# Antibody substitutions against a Sphingobium winged helix protein

The starting design was an antibody Fv directed at a winged helix DNA-binding protein from Sphingobium phenoxybenzoativorans.

Target: MDSISREGGDGDRRSKIFTDGEGSNLALVARRLLKESDLRGAFFGPASFSDPAWHILLDLFVAAAERKRVSVSSLCVAARVPSSTALRWIKHLTDAGLIGRTADHEDRRRFFIHIEPQAFADMAAYLARISGGTSPVTQEMAAPRQG

Starting design: VH: EVQLVQSGPELKKPGASVKVSCKASGYNITSHMTNWVRQAPGQGLEWMGWIYARAGLLTYADDFKGRFVFSLDTSVSTAYLQISSLKAEDTAVYYCERPNRYGNWGQGTLVTVSS VL: DIQVTQSPSSLSASVGDRVTITCITSTDIYYDLNWYQQKPGKVPKLLISGTYDLQPGVPSRFSGSGSGTDFTLTISSLQPEDVATYYCLQYYILLFTFGQGTKVEIK

Modelled complex:
């Protein structure tokens, strides 16, 4: 439990400002993570590195940032597991409030899946942290010296 | 069961500061966004920004950068809105909200700024 | 900046009438639009989230429709207790914009 106040203070200087352009940049990071996961599977076998919940969340983050609709069938493919397994993970993530489901108004037999706003923010923070713009000062001090 | 309880009305002079509190109960405030929304007398709703402690993120709408500061004290489950250098046009009801699909609203805090 | 144009700014209708309120956004926001009701002297109340999802306790005469840039709130049979100002809110990628509101009155 965190008993210390978390302050936005002068928010622009301390906290990460969330903007439309940042979403697109972070989508590139998410795409890189998905590509890296596929590459690991190609080298070491997909069964050893399966993480369908993570793949689902990354794919939906990219879709949200790129203003694309994701069908249930497309998301099952993105999960990299058999459809019955993917559907169980989609239900689990829906029950957890991380993703949501909307009927396709052009074809009522279809549903679209989206990442919920709060989960989108969590993903954005995570992706920003791992893409890590370190300060130039920190980068300049990182090189170990010979001797 | 979920409640957002805000501090009482404030009467201030131009140039003063005010700090509006918003205490959450029935959920973990650090795990959800807290929106701030302004409504000037007779006017519509105006989004000010949000704070979200778990993500370590916040944002301010353009018109609210500078004099408006959001903060959060997780030990008392309370979000704060601080307004410095108050102007007459800051007279409004200020709401906190658990946004998106939740729709929990505080009761509002009237801040009146008059000479 | 995503702009939201809500229309009409006000309307007057009889009990039992079908009422529609529209919001048009400057860019595709997927389904990230909520509808709120604010009765005189009261705090706003979320009616519909995600374009379509009625909140618990909201009467079934309220419905939402649309996607992309064009969104509609419909009250199928206006009741006296529906006198209020209605707002849409777009929240695509967590940058929020309220419509200017629609004041609904009974003739």
């Amino acid at each position: 439990m965190d008993s210390i106040s978390r302050e936005g203070g002068d928010g622009d200087r301390r906290s990460k400002i969330f903007t439309d352009g940042e979403g697109s940049n972070l989508a590139l990071v998410a795409r890189r993570l998905l590509k890296e996961s596929d590459l690991r599977g190609a080298f070491f076998g997909p069964a050893s590195f399966s993480d369908p919940a993570w793949h689902i969340l990354l794919d939906l983050f990219v879709a949200a940032a790129e203003r694309k609709r994701v069908s249930v069938s497309s998301l099952c493919v993105a999960a990299r597991v058999p459809s019955s397994t993917a559907l169980r993970w989609i239900k689990h993530l829906t029950d957890a409030g991380l993703i949501g489901r909307t009927a396709d108004h052009e074809d009522r037999r279809r549903f679209f899946i989206h990442i919920e706003p709060q989960a989108f923010a969590d993903m954005a923070a995570y992706l920003a942290r791992i893409s890590g713009g370190t300060s130039p000062v920190t980068q300049e001090m990182a090189a170990p010296r010979q001797g | 069961e979920v409640q957002l309880v805000q501090s009482g009305p404030e009467l201030k002079k131009p140039g003063a500061s005010v700090k509006v509190s918003c205490k959450a109960s029935g959920y973990n405030i650090t795990s959800h966004m807290t929106n701030w929304v302004r409504q000037a007398p007779g006017q519509g709703l105006e989004w000010m920004g949000w704070i979200y402690a778990r993500a370590g993120l916040l944002t301010y709408a353009d018109d609210f950068k500078g004099r408006f500061v959001f903060s959060l004290d997780t030990s008392v489950s309370t979000a704060y809105l601080q307004i410095s250098s108050l102007k007459a046009e800051d007279t409004a009801v200020y709401y906190c909200e658990r946004p998106n699909r939740y729709g929990n609203w505080g009761q509002g805090t009237l801040v009146t700024v008059s000479s | 900046d995503i702009q939201v144009t809500q229309s009409p700014s006000s309307l007057s209708a009889s009990v039992g009438d079908r009422v529609t309120i529209t919001c048009i956004t400057s860019t595709d926001i997927y389904y990230d639009l909520n509808w709120y009701q604010q009765k005189p002297g009261k705090v706003p109340k979320l009616l519909i989230s995600g374009t379509y999802d009625l909140q618990p306790g909201v009467p079934s005469r309220f419905s939402g429709s649309g996607s992309g840039t064009d969104f509609t709130l419909t009250i199928s049979s206006l009741q006296p207790e529906d006198v209020a100002t209605y707002y849409c809110l777009q929240y695509y990628i967590l940058l929020f914009t309220f419509g200017q509101g629609t004041k609904v009155e009974i003739k």

Numbering is sequential along each chain. Antibody residues are marked heavy or light, and all others belong to the target. Nothing was measured in the lab: every structure and outcome was computed.

The Fv sat across the target helix bearing Pro117, Gln118, Phe120, Ala121 and Asp122. Heavy CDR-H2 met its polar residues, while light CDR-L3 covered a hydrophobic patch extending to Phe18. Light CDR-L1 and CDR-L2 reached the strands bearing Thr102 and His114. Each mutant was compared with the reference, the best design up to that point.

## Light Leu94Phe and Leu95Val

In CDR-L3, light Leu94 lay against Phe18, Pro117, Phe120 and Ala121, while light Leu95 grazed Asp20. With both replaced, predicted affinity fell sharply, and no reliable pose emerged. An aromatic ring may have crowded the patch that leucine fitted.

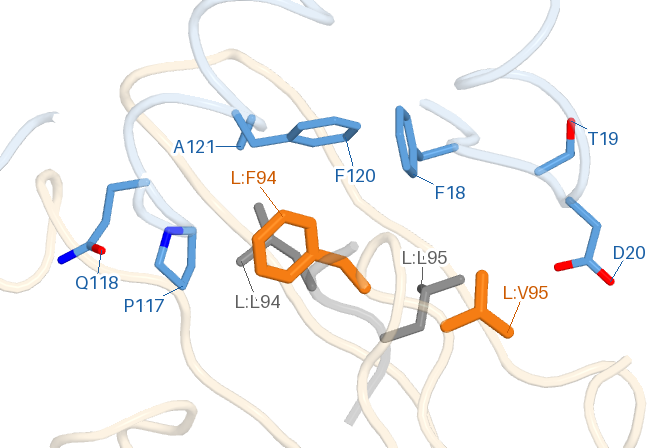
Light Leu94Phe and Leu95Val near Phe18, Asp20 and Phe120, with old side chains gray, new ones orange and target residues blue. In every panel, a dashed line is a polar contact in that particular model; some don't hold up in repeat predictions, and the text doesn't count them.

## Heavy Leu57Met, light Leu33Val and Leu95Pro

Heavy Leu57 rested on Lys16, light Leu33 had no lasting contact, and light Leu95 skimmed Asp20. The model suggested much lower affinity and could not place the mutant with confidence. Proline may have distorted CDR-L3 beside its hydrophobic contacts.

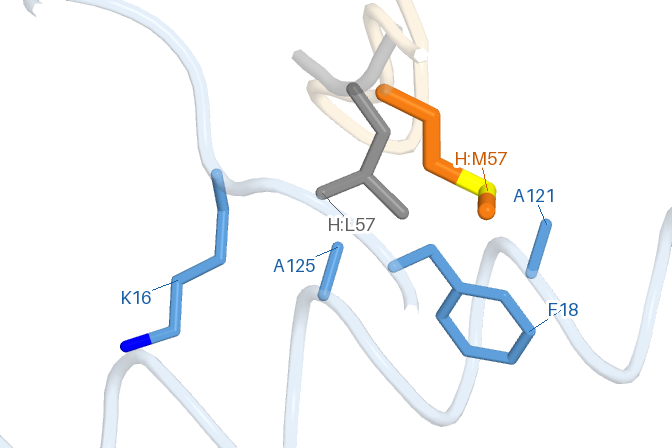
Heavy Leu57Met, overlaid on the earlier pose, near Lys16, Phe18 and Ala121.

## Heavy Met33Phe and light Ile93Leu

Heavy Met33, in CDR-H1, only brushed Pro117, Gln118 and Ala121. Light Ile93 contacted Phe18 and Phe120. This pair was predicted to strengthen binding and became the reference.

Heavy Phe33 settled against all three helix residues, plausibly because a flat ring covered them better. Light Leu93 retained Phe120. The pose also shifted, bringing heavy Ile51 and Leu72 to Ile4, so the gain had several possible sources.

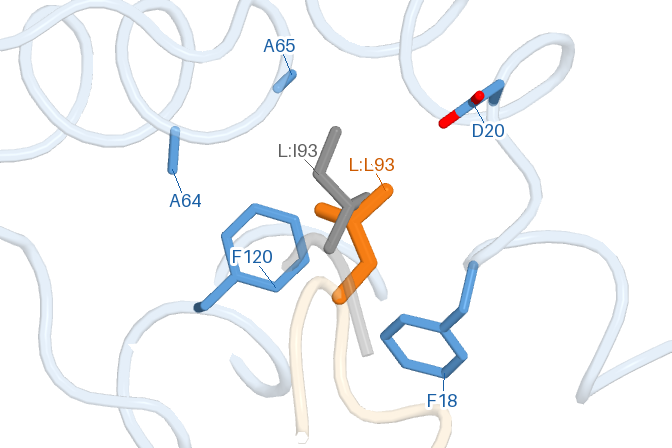
Light Ile93Leu near Phe18, Ala64 and Phe120.

## Heavy Arg54Ser and light Leu93Ser

Heavy Arg54 formed a salt bridge with Asp122, and light Leu93 leaned on Phe120. With serine at both positions, expected affinity dropped steeply and the pose became uncertain. Serine could supply neither the charge nor the nonpolar bulk, and either loss might have sufficed.

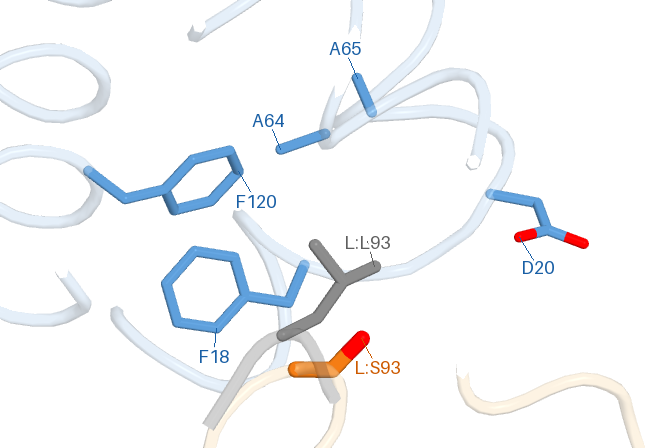
Light Leu93Ser near Phe18, Ala64 and Phe120.

## Heavy Leu57Met, light Ile29Asn and Asp53Asn

Heavy Leu57 now touched Arg14, Phe18, Ala121 and Ala125, while neither light residue made a steady contact. The model put affinity higher, and all three substitutions were carried forward.

In a shifted pose, heavy Met57 kept only Phe18 and Ala121, neither asparagine engaged the target, and heavy Arg101 lost a salt bridge with Glu116. These contacts did not explain the gain. Methionine's acceptance here suggested that the light substitutions had caused its earlier setback, although the background differed.

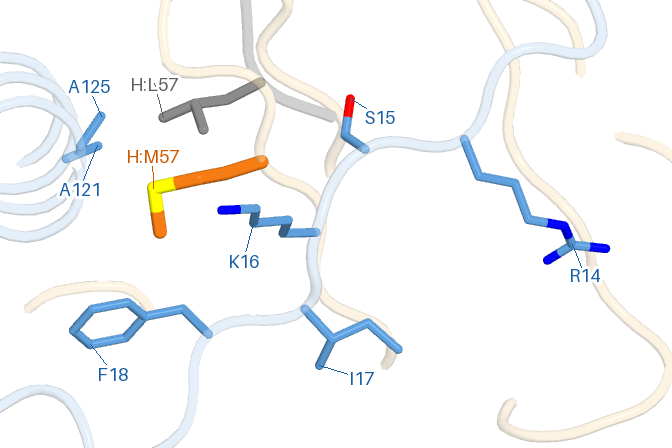
Heavy Leu57Met near Arg14, Phe18, Ala121 and Ala125.

## Heavy Tyr52Phe and Arg101His

Heavy Tyr52 lay along Gln118, Ala121 and Asp122, hydrogen bonding to the aspartate. Heavy Arg101, in CDR-H3, grazed Gly97. The mutant was predicted to bind far more weakly.

Heavy Phe52 preserved the packing but lacked the hydrogen bond, and heavy His101 just reached Glu116. The pose moved, and heavy Ser31 lost its bond to Gln118. The missing hydroxyl was a likely cause, though it was not tested alone.

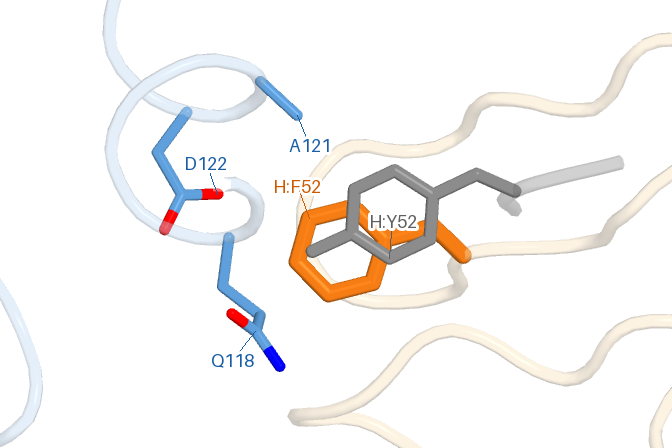
Heavy Tyr52Phe beside Gln118, Ala121 and Asp122.

## Heavy Ser31His and Tyr52His

Heavy Ser31 bonded to Gln118 through its backbone, close to where heavy Tyr52 met Asp122. With two histidines, computed affinity was much lower and no dependable pose remained. The shorter ring at heavy 52 probably could not combine tyrosine's packing with its reach.

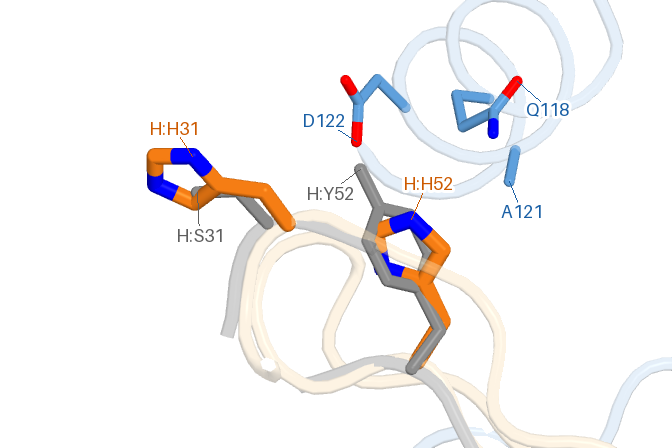
Heavy Tyr52His and Ser31His beside Gln118, Ala121 and Asp122.

## Heavy Ala53Pro and Arg54Thr

Heavy Ala53 brushed Ile4, next to the salt bridge from heavy Arg54 to Asp122. The model indicated a large loss of affinity and gave no convincing placement. Threonine could not replace the charge, and proline may also have strained CDR-H2.

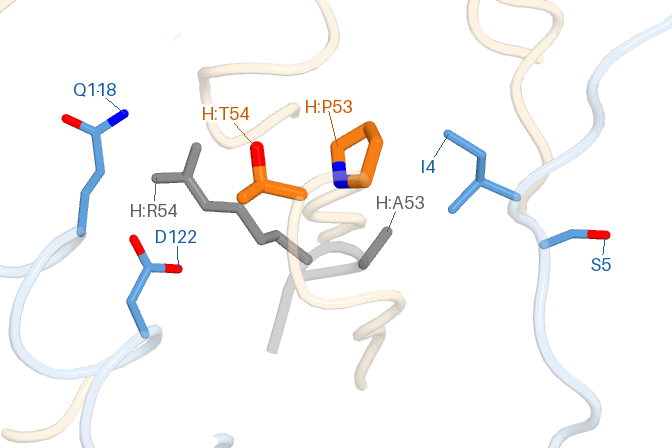
Heavy Arg54Thr and Ala53Pro near Ile4, Gln118 and Asp122.

## Heavy Phe33His and light Leu93Glu

Heavy Phe33 covered Pro117, Gln118 and Ala121, and light Leu93 met Phe120. These substitutions were predicted to weaken binding greatly, leaving the pose unresolved. Both put polar groups against largely nonpolar surface, where burying glutamate would probably be especially costly.

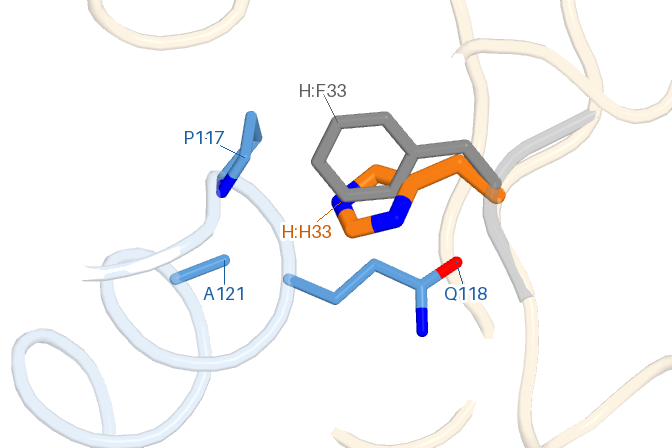
Heavy Phe33His, overlaid on the earlier pose, beside Pro117, Gln118 and Ala121.

## Heavy Arg54Asp and Leu58Ser

Heavy Arg54 paired with Asp122, whereas heavy Leu58 hardly reached Ser15. After the exchange, expected affinity fell far, with no trustworthy pose. Aspartate would face a like charge, but serine and threonine had also accompanied large losses, pointing to the missing salt bridge as a shared cause.

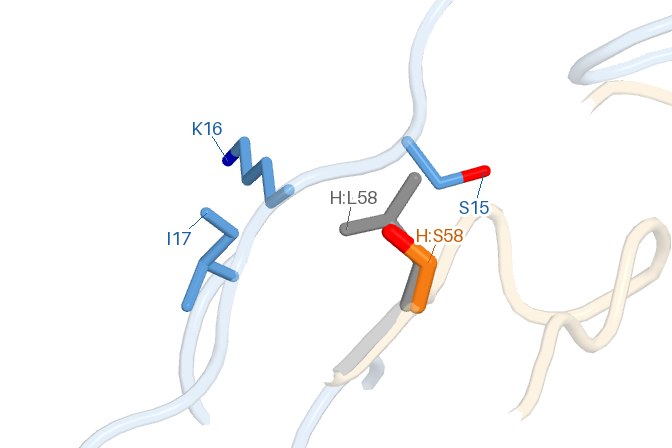
Heavy Leu58Ser, overlaid on the earlier pose, near Ser15, Lys16 and Ile17.

## Heavy Pro99Gly and light Asp32Ser

Heavy Pro99, in CDR-H3, made no stable contact, and light Asp32, in CDR-L1, skimmed Thr102. The model suggested higher affinity, making this mutant the reference.

Heavy Gly99 stayed clear of the target, and light Ser32 only brushed Arg101, Thr102 and His114. The pose shifted, adding hydrogen bonds from heavy Tyr52 to Gln118 and from the light Tyr30 backbone to Thr102, while light Asp28 lost its salt bridge with Arg69. The benefit was probably indirect, perhaps through loops that seated more easily.

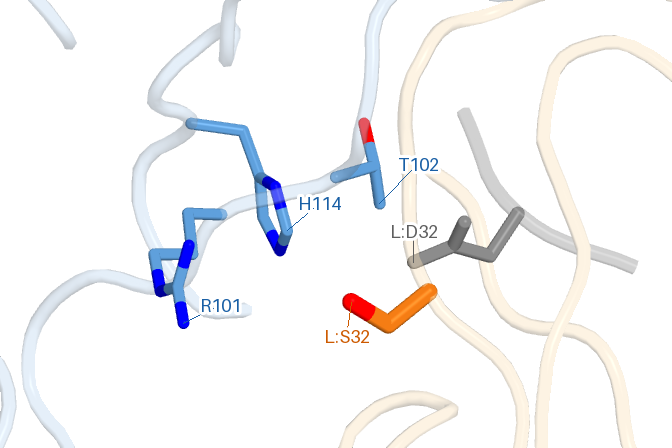
Light Asp32Ser near Arg101, Thr102 and His114.

## Light Ser32Gly, Tyr52Asp and Tyr92Phe

Light Ser32 grazed the strands, light Tyr52 lay on Thr102 and bonded to the Ala103 backbone, and light Tyr92 bonded to Arg67. Binding was predicted to remain about the same, so the reference stood.

Light Gly32 skimmed His114, light Phe92 rested on Arg67, and salt bridges joined light Asp52 to Arg101 and light Asp28 to Arg69. These may have offset lost hydrogen bonds, including heavy framework bonds to Asp2 and Ile4.

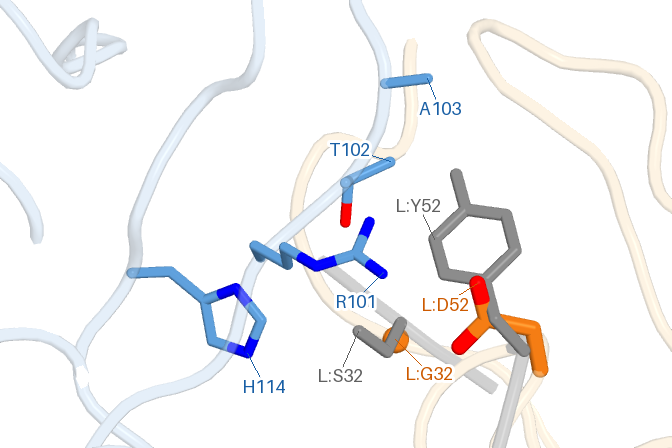
Light Tyr52Asp and Ser32Gly near Arg101, Thr102, Ala103 and His114.

## Heavy Ser31Asp, light Tyr30Thr and Tyr52Asp

Heavy Ser31 bonded to Gln118. Light Tyr30 engaged Arg69, Thr102, Phe112 and His114, and light Tyr52 met Thr102 and Ala103. With all three replaced, expected affinity stayed roughly level, and the reference was kept.

Heavy Asp31 retained the backbone bond, which needed no particular side chain. Both light positions lost steady contact, while the shifted pose brought heavy Leu58 onto Ile17 and light Tyr92 against Arg67. The two replaced tyrosines seemed dispensable despite their contacts.

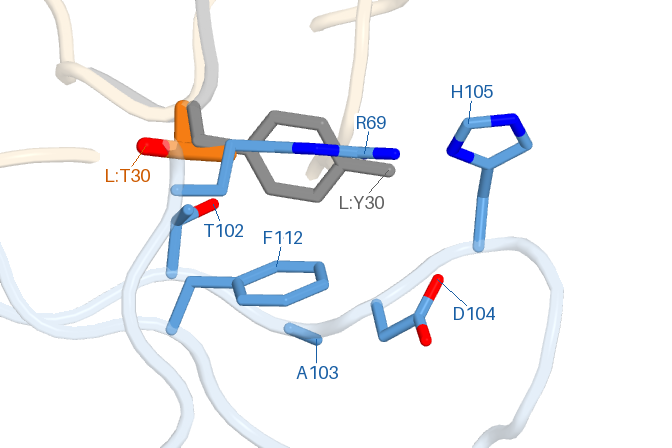
Light Tyr30Thr near Arg69, Thr102 and Phe112.

## Heavy Phe33Asn and Ala55Leu, light Leu94Tyr

Heavy Phe33 covered Pro117, Gln118 and Ala121, heavy Ala55 touched Ala121, and light Leu94 filled the patch beside Phe18. The model put affinity far below that of the reference.

Heavy Asn33 merely brushed Gln118, although heavy Leu55 added Ala125. Light Tyr94 bonded to the Phe18 backbone and still met Phe120, but left Pro117 and Ala121. Poorer coverage of the helix was the likely cost.

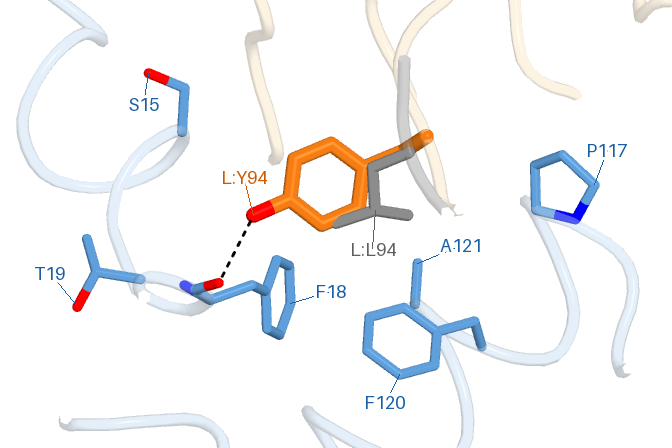
Light Leu94Tyr near Phe18, Pro117, Phe120 and Ala121.

## Heavy His32Tyr and Ala53Thr

Heavy His32 grazed Gln118, and heavy Ala53 grazed Ile4. The pair was predicted to leave binding essentially unchanged and was not kept. Heavy Tyr32 remained marginal and heavy Thr53 made no lasting contact, suggesting that neither side chain contributed much.

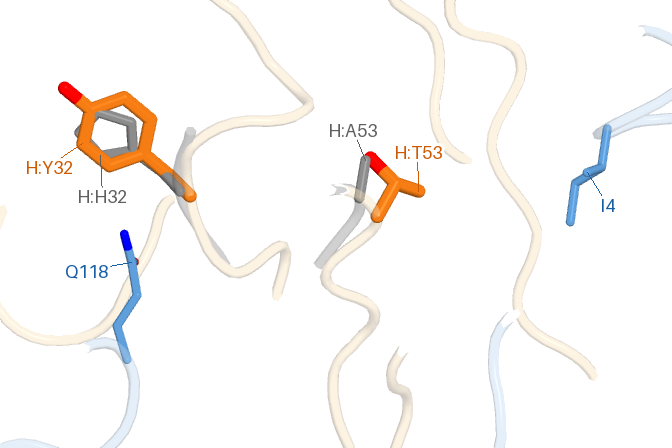
Heavy Ala53Thr and His32Tyr near Ile4 and Gln118.

## The resulting design and the target's preferences

The best design carried heavy Met33Phe, Leu57Met and Pro99Gly with light Ile29Asn, Asp32Ser, Asp53Asn and Ile93Leu. It was predicted to bind far better than the start, with a confidently modelled interface.

Final design: VH: EVQLVQSGPELKKPGASVKVSCKASGYNITSHFTNWVRQAPGQGLEWMGWIYARAGMLTYADDFKGRFVFSLDTSVSTAYLQISSLKAEDTAVYYCERGNRYGNWGQGTLVTVSS VL: DIQVTQSPSSLSASVGDRVTITCITSTDNYYSLNWYQQKPGKVPKLLISGTYNLQPGVPSRFSGSGSGTDFTLTISSLQPEDVATYYCLQYYLLLFTFGQGTKVEIK

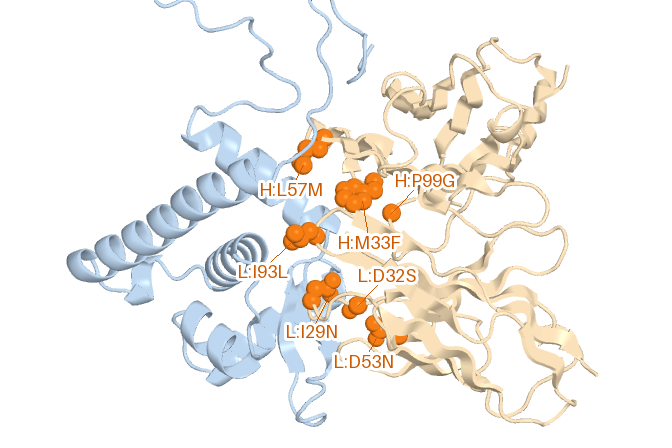
The final complex, with the target pale blue, the binder pale orange and side chains that differ from the start as orange spheres.

Because substitutions always came in groups, preferences at single positions were inferred. The predictions favored nonpolar coverage of the target helix and Phe18: phenylalanine at heavy 33 over Pro117 and Ala121, leucine at light 93 against Phe120, and leucine at light 94 between Phe18 and the helix, with methionine accepted at heavy 57. At the polar edge, they favored tyrosine at heavy 52 for Gln118 and Asp122, and arginine at heavy 54 for Asp122. Light 30 and 52, and the heavy framework contacts with the target's N-terminus, appeared more flexible in their demands.

The predictions argued against polar residues at heavy 33 or light 93, aromatics at light 94, proline at heavy 53 or light 95, and any substitution that removed the hydroxyl or positive charge facing Asp122.